Designing a minibinder against RimM

The binder covers a patch of ribosome maturation factor RimM, from Synergistota, formed by several beta strands, a connecting loop and the C-terminal tail. Every structure and outcome here is a model's prediction, untested by experiment.

Target: MVTIGRVLGAHGVRGEVKVLPLTDFPERFLGMTRLEVFRPAGRLMASLTVRSLRFHEAKGLFLVETEEIGDRDGAEDLKGGVVMIKASERVPLPEGSFWVEDVVGLRVVSADTGEEIGKVEAVLPTGAHDVYSVRTPQGDVRMIPAVREVVLRILPEEGIMEVRPLEGLWD

Starting binder, a helical protein of 74 residues: HKSKEILEAFLDFLRKRGMGDRAEYLKELLDPDDEESVRKLEMLFNLMSKLDYDDEEFKRDFEELKEKVKKIRQ

The predicted pose of the binder on its target:
């Protein structure tokens, strides 16, 4: 199962549900006809039939009207839930893109020296590409731009991200 | 105070580019009252300033952001 969003609660009084996308491709939500909402521990909370789904640009959220949730209280009961899909239902990613959950926790190693730089702690947006926030063994933070010249390979099954740091990148 | 203004400027920059969901997520990740979050934001901005971008619209928007941040730091 793969997490693609988090339920933030109700929007309005008619039971619309606020969903924060946690995916590099929020557009995938636009074609969804069902939402499966789980507790963070993996227990199913609700299986919802999508009646309408719209993006609220000012909040960066999807607002979802469902057949099953018709009032504010019902939508609020889902707050804190996570929207998940089966791994087989993933949309193919553009070349060089990876799901956030596949990247966080990877060991970052230098392609030039083989030395461990650290582990990916977070994925930060810039509007043009992602940036990986990497925690070194010493506790420092390094920023790795997710661009082809720097990130050479991502091997999630091996737990490794192989990079070539640009000169002056961390000055 | 200045760190909060810089964060909000960056979030607005992302929203202008249609990345409102990412802006809200970043807002949850970075606390402008936390020193480590402030350092991360500064590091992110510095990294972006070192990179070359091909998208002319992005470059224009980013230059505007850089000017706004420069004024905040004054």
């Amino acid at each position: 199962m793969v997490t693609i969003g988090r339920v933030l609660g109700a929007h309005g009084v008619r039971g619309e549900v606020k969903v924060l996308p946690l995916t590099d491709f929020p557009e995938r939500f636009l074609g969804m006809t069902r939402l499966e909402v789980f507790r963070p521990a993996g227990r199913l909370m609700a299986s919802l039939t999508v009646r309408s789904l719209r993006f609220h640009e000012a909040k960066g959220l999807f607002l979802v009207e469902t057949e099953e949730i018709g009032d504010r209280d019902g939508a609020e009961d889902l707050k804190g839930g996570v929207v998940m899909i089966k791994a087989s239902e993933r949309v193919p990613l553009p070349e060089g893109s990876f799901w956030v959950e596949d990247v966080v926790g990877l060991r970052v190693v230098s392609a030039d020296t083989g030395e461990e730089i650290g582990k990916v702690e977070a994925v930060l947006p810039t509007g043009a590409h992602d940036v990986y926030s990497v925690r070194t063994p010493q506790g420092d933070v390094r920023m790795i731009p997710a661009v082809r010249e720097v990130v050479l390979r991502i091997l999630p099954e091996e737990g490794i991200m192989e990079v070539r740091p640009l000169e002056g990148l961390w000055d | 105070h200045k760190s909060k203004e810089i964060l909000e400027a960056f979030l607005d920059f992302l929203r202008k580019r249609g990345m409102g969901d990412r802006a809200e997520y970043l807002k949850e990740l970075l606390d402008p009252d936390d020193e480590e979050s402030v350092r991360k934001l500064e590091m992110l901005f510095n990294l972006m300033s070192k990179l070359d971008y091909d998208d002319e619209e992005f470059k224009r928007d980013f230059e505007e952001l850089k000017e706004k941040v420069k004024k905040i730091r004054q």

Residues numbered 100 or higher belong to the target, and lower ones to the binder unless stated otherwise. Each round mutates the template, the best design so far.

Round 1 puts lysine in place of Arg22 (helix 2), phenylalanine in place of Leu51 (the loop after helix 3) and tyrosine in place of Phe58 (helix 4), which together tighten predicted binding. Lys22 keeps the contact with Pro125 and the salt bridge to Asp130. Phe51 reaches beyond His129 to the nonpolar Pro145 and Val147, while Tyr58 still lies against Gly127 and Ala128 and adds a hydrogen bond to the Thr126 backbone. Either ring may contribute. This variant becomes the template.

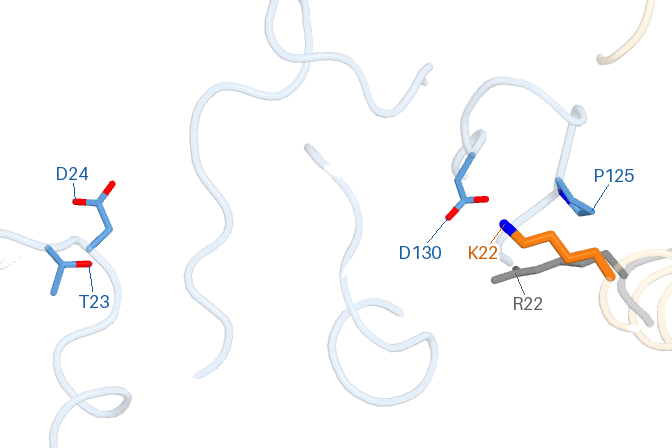
Lysine in place of Arg22 near target Pro125 and Asp130, with the old side chain gray, the new one orange and target residues blue. The close-ups each come from a single predicted structure, whose polar contacts are dashed; only those that persist from model to model count as bonds in the text.

Round 2, with threonine in place of Tyr25 (helix 2), histidine in place of Asn46 (helix 3) and arginine in place of Tyr58, gives a large predicted affinity loss. Thr25 leaves Val123 and Pro125, and position 46 only grazes Asp171 either way. Arg58 gives up the hydrogen bond and most of the packing, suggesting that a flexible, charged chain suits this loop less than a flat ring.

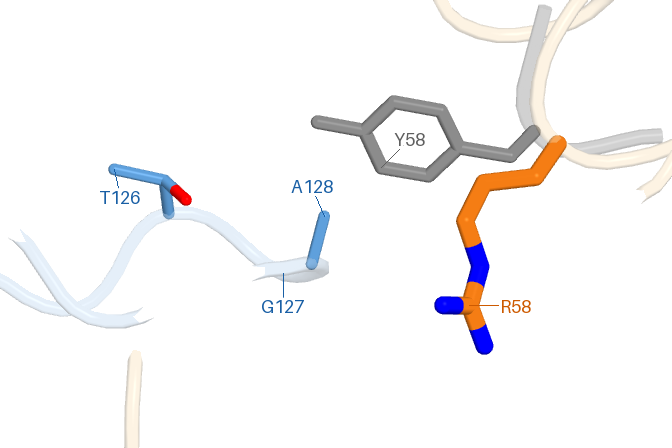
Arginine in place of Tyr58, beside target Thr126, Gly127 and Ala128.

Round 3 assesses isoleucine in place of Lys40 and tyrosine in place of Lys50 (both helix 3), with threonine in place of Tyr53 in the following loop, and modelled binding is far weaker. No reliable complex emerges, so only the old contacts offer clues: Lys40 pairs with Glu121, Lys50 hydrogen-bonds to the backbone of Gly168 and Leu169, and Tyr53 rests on Ala128.

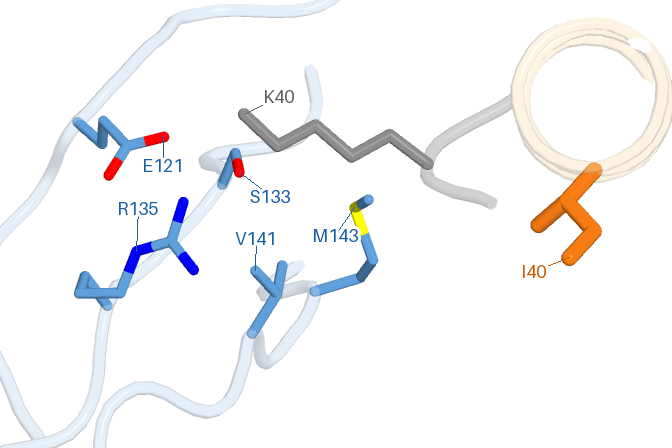
Isoleucine in place of Lys40, overlaid on the template's pose near target Glu121, Arg135 and Met143.

With lysine in place of Phe10 (helix 1), threonine in place of Tyr53 and proline in place of Tyr58, round 4 has sharply diminished predicted affinity. Its placement is uncertain. Both rings covering Ala128 are gone, and proline may distort helix 4. Phe10 only brushes the target, so a charge there might instead disturb the binder's fold.

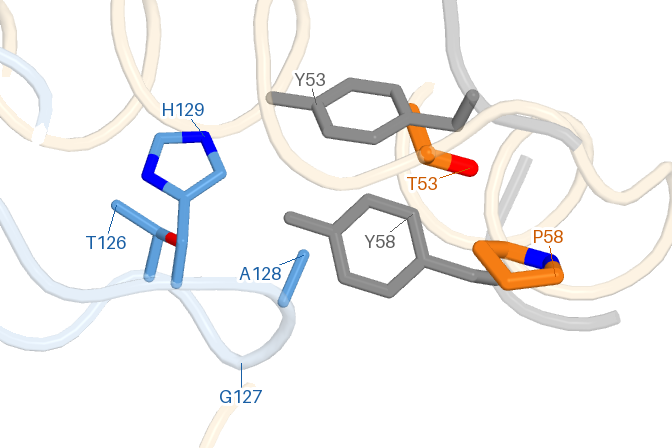
Proline in place of Tyr58 and threonine in place of Tyr53, overlaid on the template's pose at target Thr126 through His129.

Once round 5 puts tyrosine in place of Phe10, isoleucine in place of Met48 (helix 3) and glutamate in place of Phe51, the binder is expected to bind much more loosely. The model cannot dock it with confidence. Glutamate is a poor chemical match for Pro145 and Val147, and branched isoleucine may not reproduce methionine's fit against Thr126.

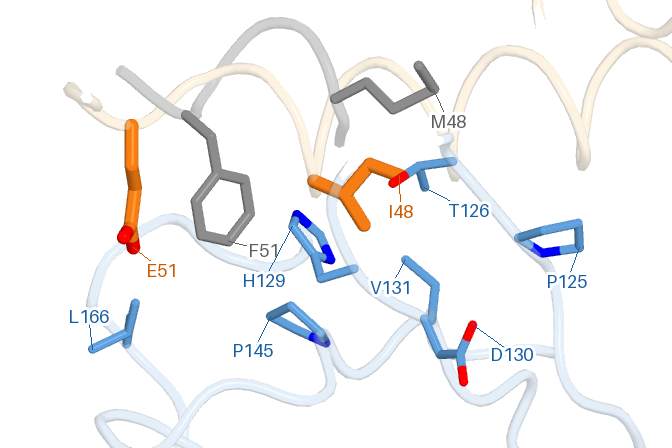
Isoleucine in place of Met48 and glutamate in place of Phe51, overlaid on the template's pose near target Thr126, His129 and Pro145.

Round 6 has lysine in place of Leu26 (helix 2), alanine in place of Met48 and methionine in place of Tyr58, and the template is by far the better predicted binder of the two. No dependable pose results. The replaced residues line Pro125 through Ala128, where added charge, lost bulk or the missing ring could each be costly.

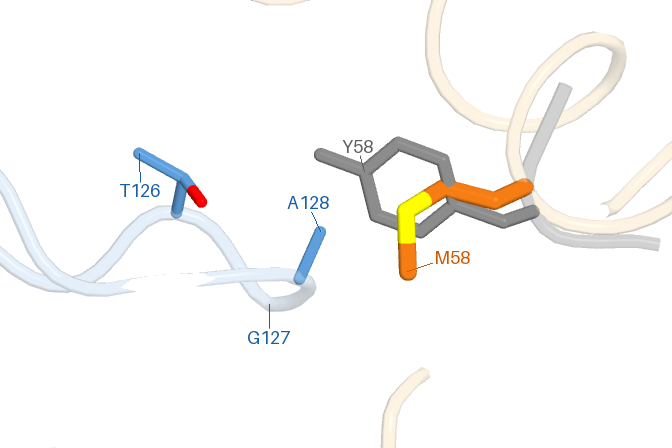
Methionine in place of Tyr58, overlaid on the template's pose at target Thr126, Gly127 and Ala128.

Engineered into the template in round 7, tryptophan in place of Tyr25, glutamine in place of Leu26 and glutamate in place of Tyr58 loosen predicted binding. Trp25 trades the Val123 hydrogen bond for packing on the target's Leu22, Thr23 and Val100, and Gln26 hydrogen-bonds to the Pro125 backbone. Binder Glu28 also pairs with target Arg6. These additions apparently fail to offset the losses: Glu58 scarcely meets the loop, and Lys22 parts from Asp130.

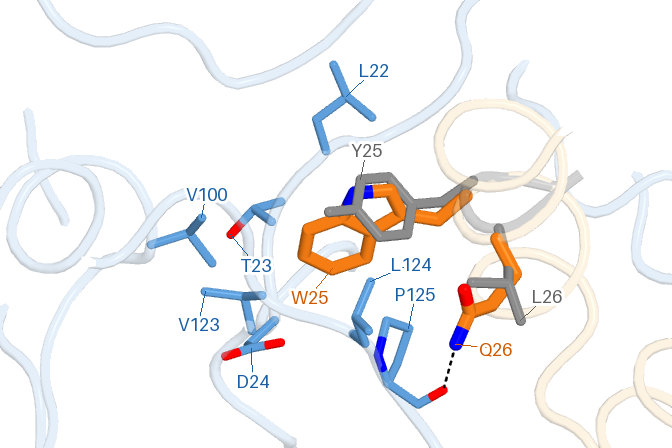
Tryptophan in place of Tyr25 and glutamine in place of Leu26 near target Val100, Val123 and Pro125, with the old binder overlaid on the new pose.

For leucine in place of Lys22, glutamate in place of Leu47 (helix 3) and lysine in place of Tyr53, round 8 predicts a steep affinity loss. No trustworthy pose is found. Leu47 sits on Val131, Met143 and Pro145, where burying a carboxylate should be costly, though the other mutations remove a salt bridge partner and a ring.

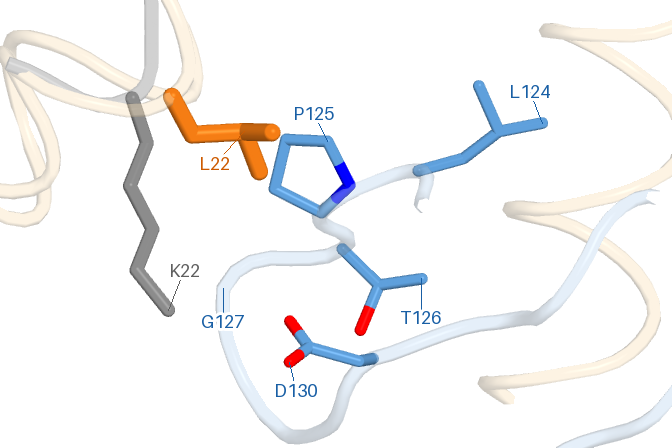
Leucine in place of Lys22, overlaid on the template's pose near target Pro125 and Asp130.

Round 9 examines tyrosine in place of Phe10, phenylalanine in place of Leu14 (helix 1) and leucine in place of Lys50, and computed binding is much weaker than the template's. The binding mode is unresolved. Positions 10 and 14 both face Thr126 and grow larger together, while leucine cannot supply Lys50's hydrogen bonding to the target's tail.

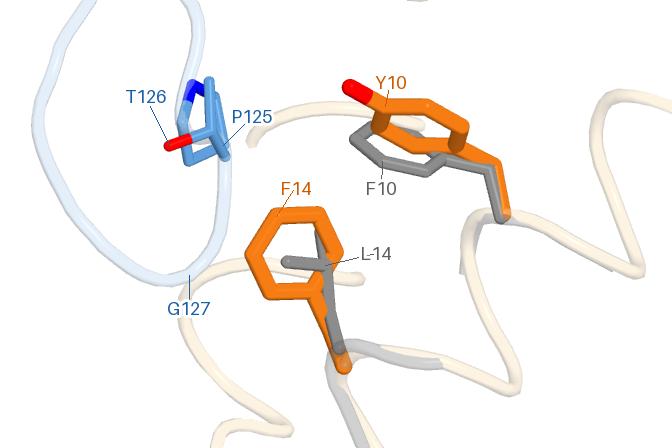
Phenylalanine in place of Leu14 and tyrosine in place of Phe10, overlaid on the template's pose at target Pro125 through Gly127.

With phenylalanine in place of Leu14, glutamine in place of Met19 (the loop after helix 1) and arginine in place of Tyr25, round 10 has improved predicted affinity. Phe14 spans Pro125 through Gly127, where leucine meets only Thr126. Gln19 adds a hydrogen bond to the Gly127 backbone, and Tyr53 makes one to His129. This closer fit seems to outweigh Arg25's faint contact and the loss of the Val123 hydrogen bond and Asp130 salt bridge. It also suggests that Phe14 alone does not explain round 9. This variant becomes the template.

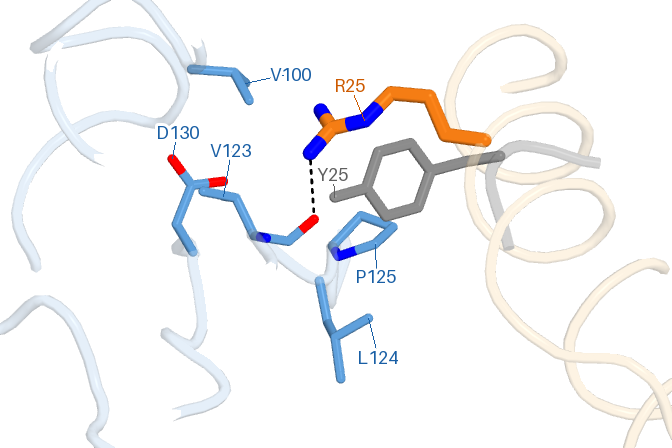
Arginine in place of Tyr25, near target Val100, Val123 and Asp130.

Once round 11 puts tyrosine in place of Arg25, isoleucine in place of Lys40 and methionine in place of Phe51, the binder is predicted to bind about as before. Tyr25 regains the Val123 hydrogen bond. Ile40 packs against Leu124 and Met143, shedding both the Glu121 salt bridge and the like charge beside Arg135. Met51 keeps Pro145 but loses Val147. Gains and losses may cancel, and the template stays.

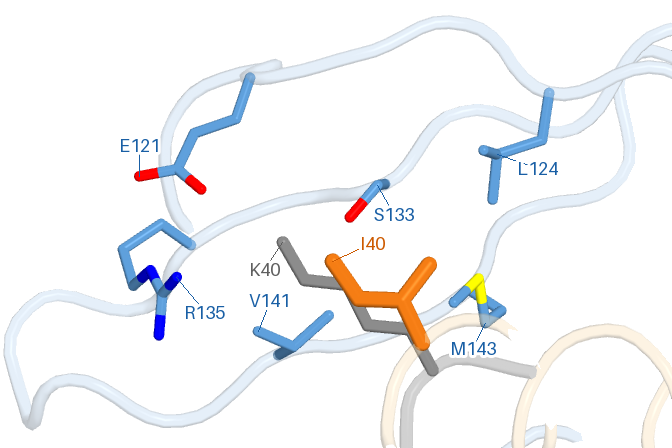
Isoleucine in place of Lys40, near target Glu121, Leu124, Arg135 and Met143.

Round 12 has glutamine in place of Phe13 (helix 1), histidine in place of Lys22 and histidine in place of Tyr53, and of the two designs the template is predicted to bind far better. The binder shifts. His22 moves from Pro125 toward Thr126, Gln13 and His53 hold no lasting contact, and Gln19 leaves Gly127. The mutations seem to unsettle the whole grip on the loop.

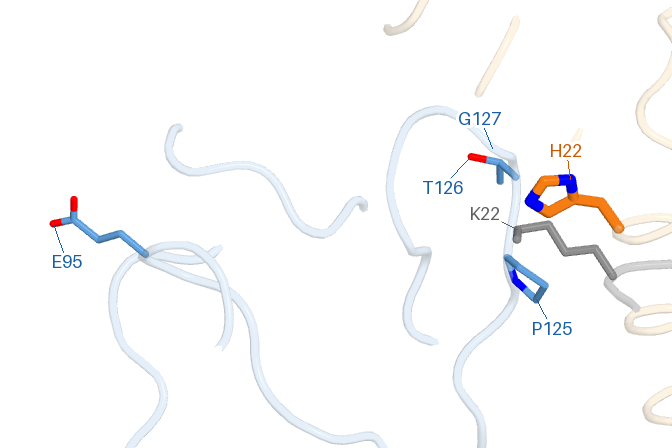
Histidine in place of Lys22, near target Pro125, Thr126 and Gly127.

Introduced in round 13, tyrosine in place of Lys40, isoleucine in place of Leu44 (helix 3) and glycine in place of Lys50 greatly loosen modelled binding. The pose is unreliable. Isoleucine may fit Leu124 and Val131 less well than leucine, while glycine removes the side chain that reaches the tail and may weaken the helix.

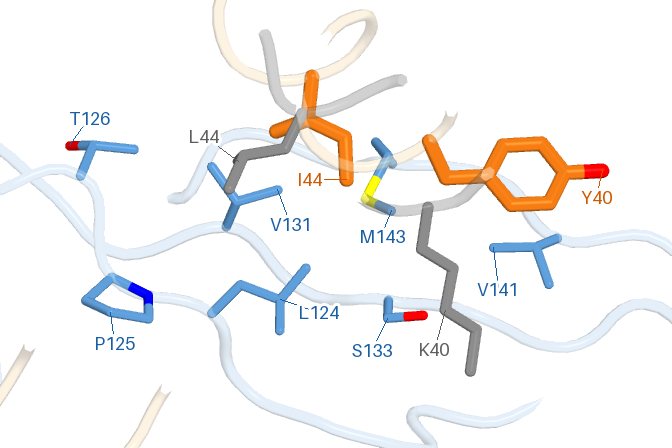
Tyrosine in place of Lys40 and isoleucine in place of Leu44, overlaid on the template's pose near target Leu124, Val131 and Met143.

Round 14, with leucine in place of Phe14, lysine in place of Arg25 and glycine in place of Phe51, gives a large predicted affinity loss. Leu14 retreats to Thr126 alone, Gly51 abandons Pro145 and Val147, and Tyr53 loses His129. Position 25 is marginal before and after, so lost nonpolar packing is the likelier cause.

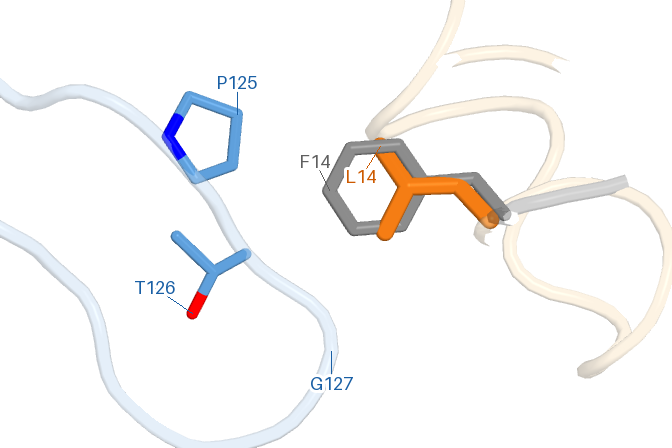
Leucine in place of Phe14 at target Pro125 through Gly127, with the old binder overlaid on the new pose.

Round 15 assesses lysine in place of Arg25, glutamine in place of Glu36 (helix 3) and valine in place of Tyr58, and predicted binding is far weaker. No convincing complex forms. Glutamine cannot keep Glu36's salt bridge to Arg135, and valine lacks the ring and hydroxyl that tyrosine lays against the loop.

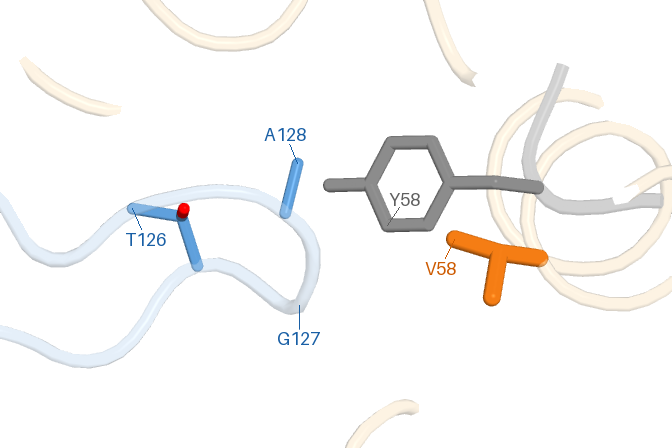
Valine in place of Tyr58, with target Thr126, Gly127 and Ala128.

The best design is that of round 10, which includes the round 1 mutations. It has a confidently modelled interface and far stronger predicted binding than the starting binder.

Final sequence: HKSKEILEAFLDFFRKRGQGDKAERLKELLDPDDEESVRKLEMLFNLMSKFDYDDEEYKRDFEELKEKVKKIRQ

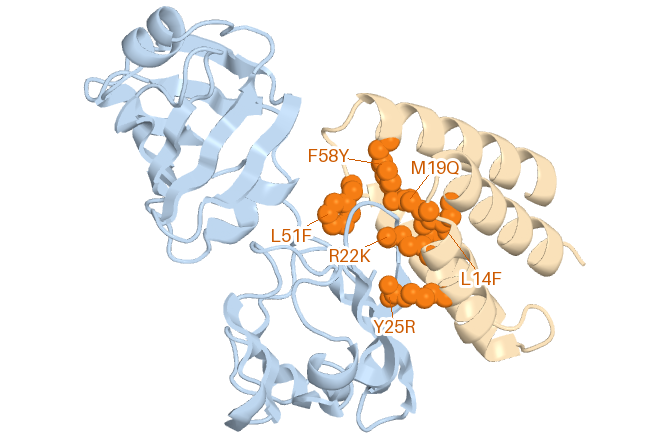
The final complex, with the target pale blue, the binder pale orange and side chains that differ from the start as orange spheres.

The predictions favor a binder that wraps Pro125 through His129 with aromatic rings at positions 14, 53 and 58, and meets the exposed backbone with hydrogen bonds from Gln19 and Tyr58. They favor nonpolar side chains at 43, 44, 47, 48 and 51, covering the strands and adjoining loops, with Lys50 reaching the tail. Positions 25 and 40 appear more flexible, and the salt bridges to Asp130 and Glu121 look dispensable. Because mutations always come in groups, each preference is an inference, but the predictions argue against charges at 47 or 51, glycine at 51, and giving up the tyrosine rings at 53 and 58.